The target is a plasmid pRiA4b Orf3-like domain-containing protein from Flavobacteriales.

Target sequence: MIYRIRIILDCKEDVIRDIEIKETCSFEDLHLLIINYFNFNKGEMASFYLSNDDWKQGDEIMLESFEKNSSQMIMKNTNLNTIVNEKQKKFIYVYDFLKLWTFFIEIFELSDEKKDTVYPKNIFSKGNLPKEAPEKQFIGEQKRNTYEDENLDYTNFDDYY

Starting minibinder sequence: NEENEARKDKIFEVFDKALEDGITPEQLKKIAQRIISIIRAILASPDVSEEDKEILETAEKMLLEFLANQGGKSEMAALSEFLRRKLGYN

Predicted structure:
């Protein structure tokens, strides 16, 4: 299966990239696509966060391990299809924890793989990266009291495009 | 080896950013992780000296302990000062 993914920079301008990517790709593959689309430096830190319809930062998917005996999700070891499901289609990607380039990411459609098509594939582009990142405060991973709120996120699914 | 010298310079640039006003505790955690990542890149280099290797391995362990104990700015400042002295920086 192919995921159709919208990647939106959190800024005043419209900066949007829509892609098609194989569901078996890793979060590292997605990270490298974002790096390439925006000409970011590979040497900086970045993370994905599981998110919800309120765009809150949930559990983190990291580039590297910083704990010995940890259940930390690591991008290169975590395939999209092991995380993405009916209740988990939204993520936040943060690049550079001083500048806080922040992207809202949503899997908005599933599609069959097309014969003779190279994936990943850009299917829509709007806008360019602004010169400087918008001002933001990084709050990190949030611990939730219950997971029932995320299990009910599908009731809010109809509120976007 | 110019690449490893640039990496050491970057470590102290990142330490200096960590000690600026307005850095949140969550940012401080990520900055410590950034410094560990740079240290690991130097340690993976075949050109690292044995003296630097020993110093940087110690620094990595101290930074991992800093993360485990949710260390603050005073601990970060102490780590920066220790590593500056050991590597011969101002």

Every structure and outcome here was predicted by computation, and none was measured.

## Mutant 1: I36Y

The I36Y variant was predicted to lose affinity for the target. On the binder's second helix, I36 lay against target F66. Tyrosine kept that contact, but binder R40 lost its bonds to target E64 and S65, and binder L64 came away from the F66 ring. New contacts elsewhere apparently did not compensate, and the starting design remained the incumbent.

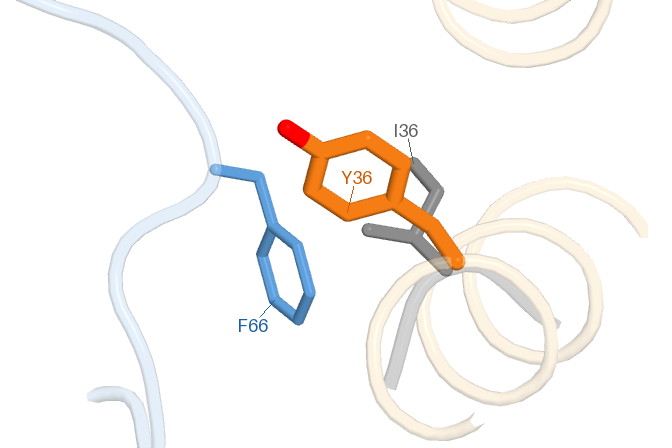
I36Y beside target F66, with the old side chain gray, the new one orange and target residues blue. In every panel, a dashed line is a polar contact in that particular model; the text goes by what most predictions agree on, which may be fewer bonds.

## Mutant 2: R34Q

The binder with R34Q was expected to bind more avidly than the incumbent. The helix 2 arginine had formed a salt bridge with target E44, hydrogen-bonded to the G43 backbone and touched M45. Glutamine stayed against target M45 and hydrogen-bonded to E44, which gained a salt bridge with binder K10. The shorter, neutral side chain may have let the lysine share that carboxylate. R34Q was carried forward.

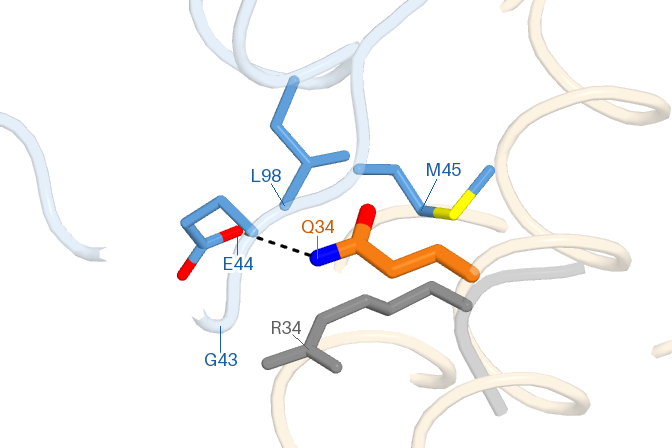
R34Q with target G43, E44, M45 and L98.

## Mutant 3: Q33W

For Q33W, the computed result was a large loss of binding relative to the incumbent. Binder Q33, on helix 2, had rested against target F66. With tryptophan, the binder could not be placed reliably on the target, so crowding by the indole is only a guess.

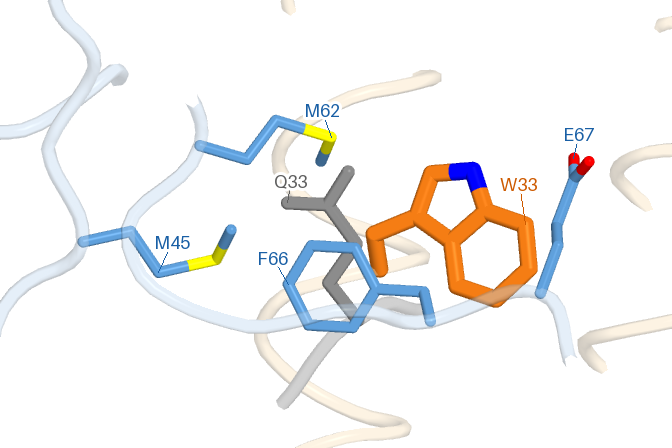
Q33W with target M45, M62, F66 and E67.

## Mutant 4: R40K

Compared with the incumbent, the R40K variant was expected to bind more weakly. From helix 2, arginine had paired with target E64, hydrogen-bonded to the S65 backbone and leaned on F66. Lysine kept only the salt bridge, suggesting that the broad guanidinium group offered more than charge.

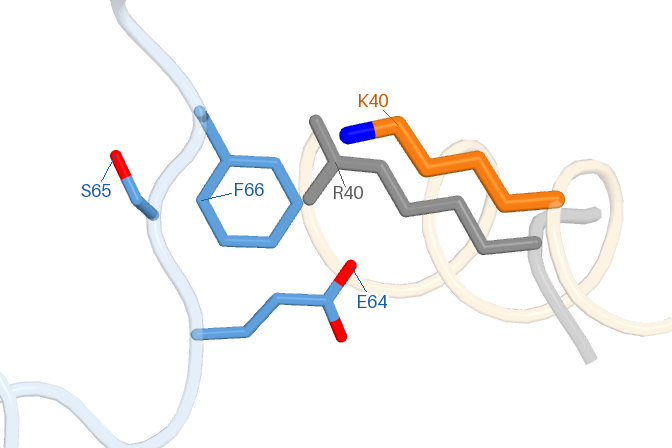
R40K with target E64, S65 and F66.

## Mutant 5: S37E

Following S37E, the modelled complex showed severely impaired binding. The helix 2 serine had touched target M45 and hydrogen-bonded to E64. Glutamate instead lay against target E64 and F66, while binder R40 lost its contact with that ring. Repulsion between the neighbouring carboxylates was the likely cause.

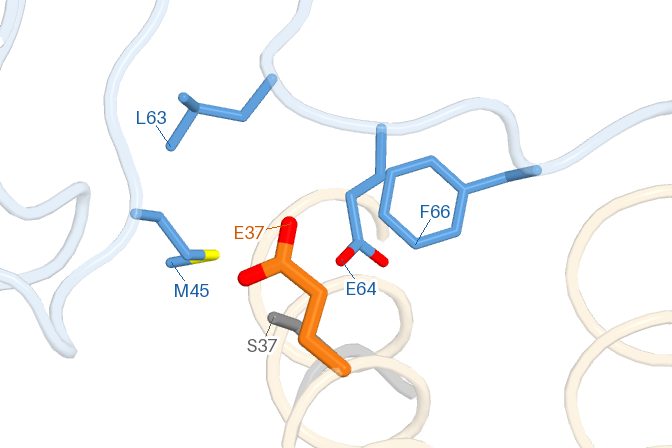
S37E with target M45, L63, E64 and F66.

## Mutant 6: I36K

The I36K variant was predicted to suffer a large drop in affinity. The binder's isoleucine had given target F66 a nonpolar partner, whereas lysine yielded no trustworthy arrangement of the complex. A charged group may have suited that surface poorly, but there were no dependable contacts to check this against.

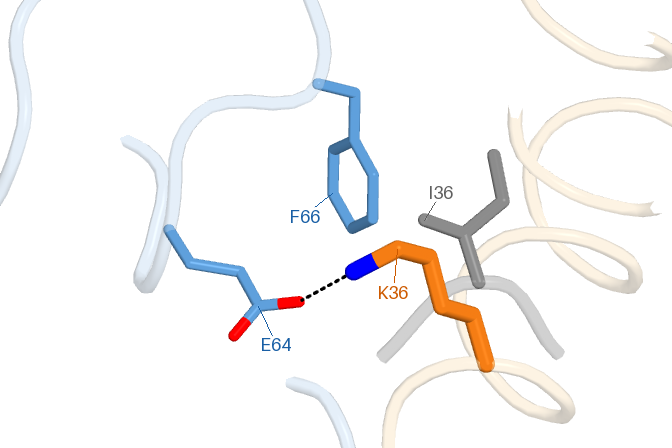
I36K with target E64 and F66.

## Mutant 7: R40M

With R40M, the binder was expected to hold the target less avidly than the incumbent did. Methionine could reproduce neither the salt bridge to target E64 nor the hydrogen bond to the S65 backbone, and it only grazed F66. Binder L64 also lost touch with that ring. Together with R40K, this suggested that neither a long side chain nor a positive charge was enough to replace arginine.

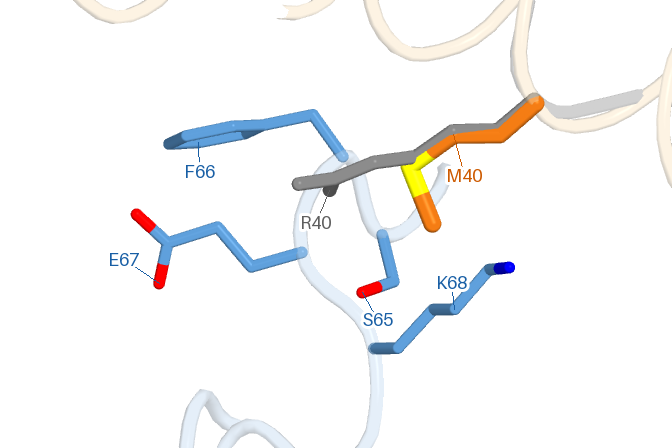
R40M with target S65, F66, E67 and K68, the old binder superimposed on the new pose.

## Mutant 8: S37Y

For S37Y, the prediction was a gain in binding over the incumbent. Tyrosine gave up the serine's hydrogen bond to target E64 but spread across E44, M45, L63 and E64, spanning separate stretches of target loop. On helix 1, binder V14 met target L98, although binder K10 came near the like charge of target K99. The broader contact probably outweighed these costs, and the trouble with S37E now looked more like charge than size. S37Y joined R34Q in the incumbent.

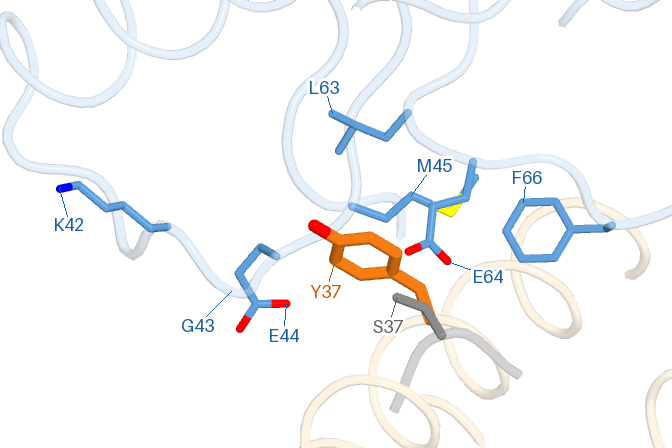
S37Y with target K42 through M45, L63, E64 and F66.

## Mutant 9: I36W

The I36W variant was expected to bind more weakly than the new incumbent. Tryptophan reached beyond the isoleucine's partner, target F66, to E64 and S65, and hydrogen bonds appeared elsewhere. However, binder Q33 and Q34 lost their packing against target M45, as did binder K30 against target F138. The bulky ring may have shifted how helix 2 sat, making its extra contacts a poor trade.

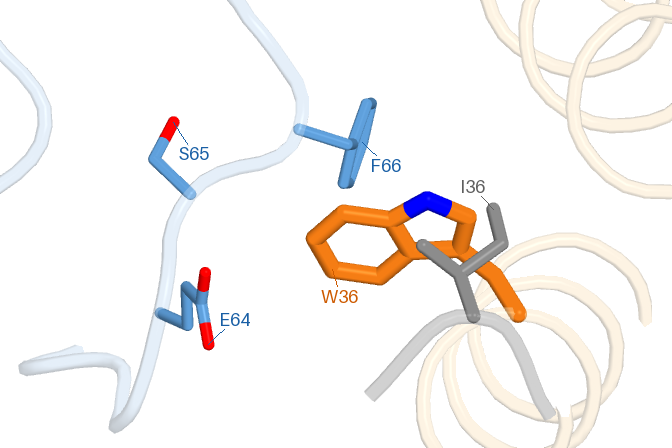
I36W with target E64, S65 and F66.

## Mutant 10: K17I

Following K17I, the complex showed impaired binding in the prediction. Both side chains touched target L98 from helix 1, but binder K10 lost that leucine and its salt bridge to target D96. These indirect losses may have mattered more than the lysine's escape from target K99, or the new contacts of binder Q34 and L67 with the target's M45 backbone and F66, respectively.

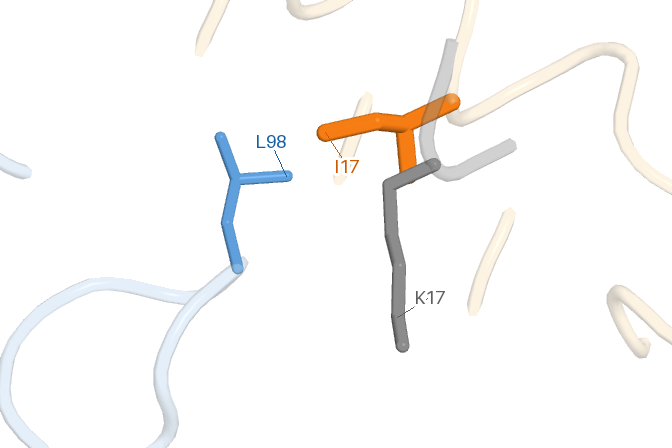
K17I beside target L98.

## Mutant 11: Q27Y

The Q27Y variant was predicted to gain affinity. In the incumbent, Q27, early in helix 2, rested against target F138. Tyrosine kept that contact, settled against target F97 and hydrogen-bonded to its backbone, as glutamine had done in the starting design. An aromatic ring with a polar tip plausibly suited phenylalanines beside an accessible backbone. Q27Y was retained alongside R34Q+S37Y.

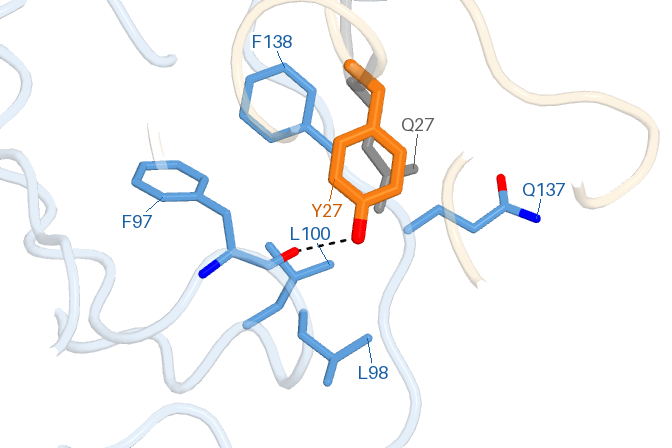
Q27Y with target F97, L98, L100, Q137 and F138.

## Mutant 12: T58E

The binder with T58E was expected to bind about as avidly as the incumbent. Neither residue made lasting contact with the target from this helix 3 position. Binder K10 and Q34 lost packing and a hydrogen bond, respectively, with target E44, while the lysine moved clear of target K99. These changes were apparently minor or offsetting, and the mutation was not kept.

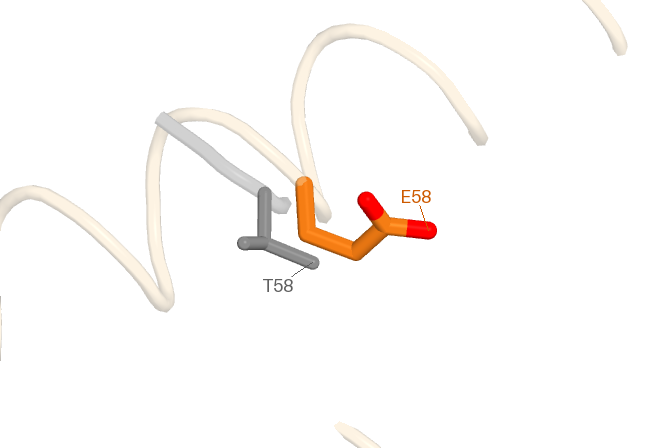
T58E, with no target residue near enough to be drawn.

## Mutant 13: K17R

For K17R, computed binding was roughly at parity with the incumbent. Arginine preserved the contact with target L98 and added a salt bridge to target E141, which binder T24 also touched. Salt bridges often barely repay the cost of shedding water, which might explain the lack of benefit. The incumbent kept K17.

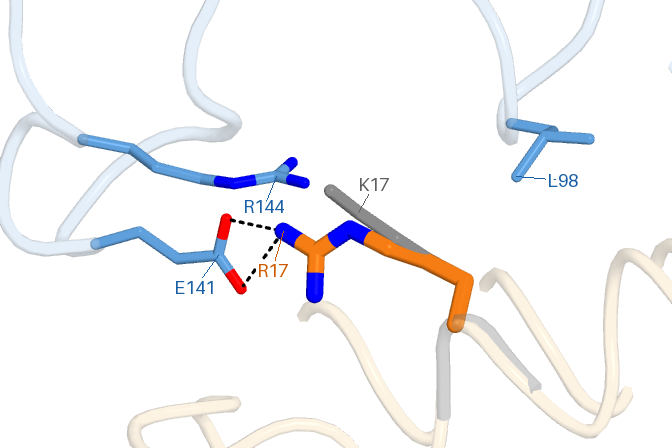
K17R with target L98, E141 and R144.

## Mutant 14: K30Y

The K30Y variant was expected to bind far more weakly than the incumbent. The helix 2 lysine had lain along target F97 and F138 while pairing with E60 on a target strand. Tyrosine kept the phenylalanine contacts, reached target L100 and hydrogen-bonded to Y49, but forfeited the salt bridge. Binder K10 also lost its packing against target E44. Removing the charged partner of target E60 was probably the main cost.

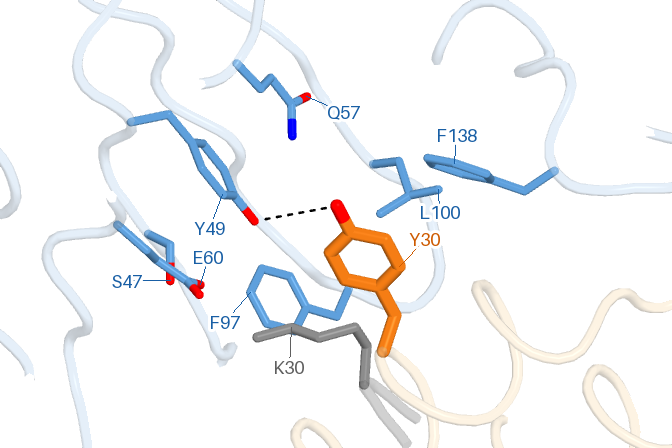
K30Y with target Y49, E60, F97, L100 and F138 among the surrounding residues.

## Mutant 15: E13M

Following E13M, the modelled complex showed essentially unchanged binding. On helix 1, glutamate had only brushed target L98. Methionine made fuller contact, but binder K10 lost its packing against target E44, perhaps cancelling a small hydrophobic gain. The incumbent stood.

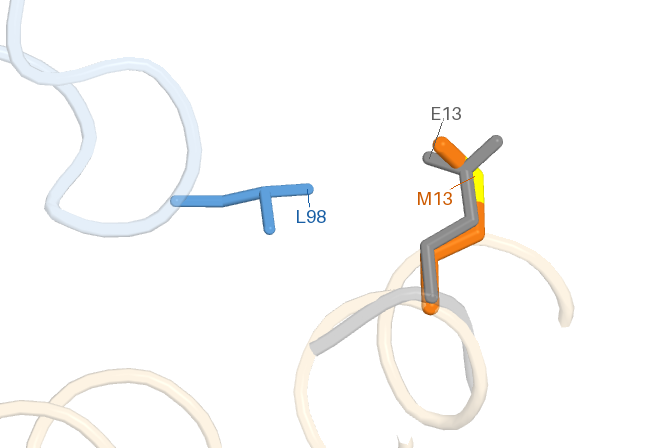
E13M beside target L98.

## The final design

The best design was Q27Y+R34Q+S37Y, predicted to bind far better than the start, with a confidently modelled interface.

Final sequence: NEENEARKDKIFEVFDKALEDGITPEYLKKIAQQIIYIIRAILASPDVSEEDKEILETAEKMLLEFLANQGGKSEMAALSEFLRRKLGYN

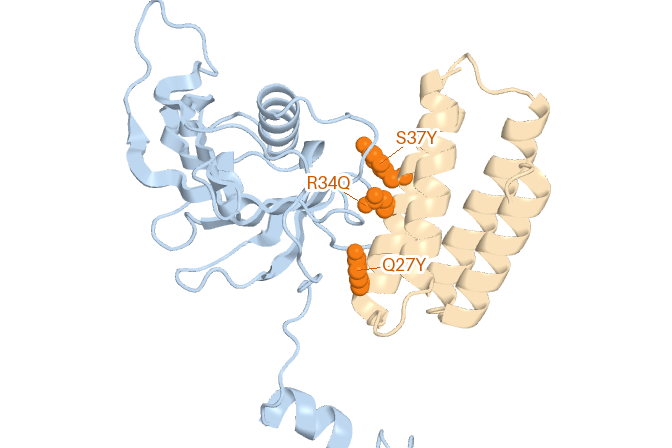
The whole final complex, with the target pale blue, the binder pale orange and side chains that differ from the start as orange spheres.

## What this target wants from a binder

The predictions favored an interface carried by helix 2, laid mostly against target loops. Tyrosine suited binder position 27, against target F97 and F138, and position 37, across target G43 to M45, L63 and E64. Glutamine was preferred to arginine at binder position 34, where it ended up hydrogen-bonded to target E44, D96 and the F97 backbone.

They also favored positive partners for the target's acids: binder K30 for E60, binder R40 for E64 and, though it was never mutated, binder K10 for E44 and D96. Moderately sized binder residues Q33 and I36 flanked target F66. On helix 1, binder V14 and K17 covered target L98, with arginine an acceptable substitute for the lysine.

The changes to avoid in the binder, by these predictions, were an acid at 37, tryptophan at 33, lysine or a large aromatic at 36, isoleucine at 17, and lysine or methionine at 40. Tyrosine at 30 also fared much worse, which argued against trading that salt bridge for extra packing.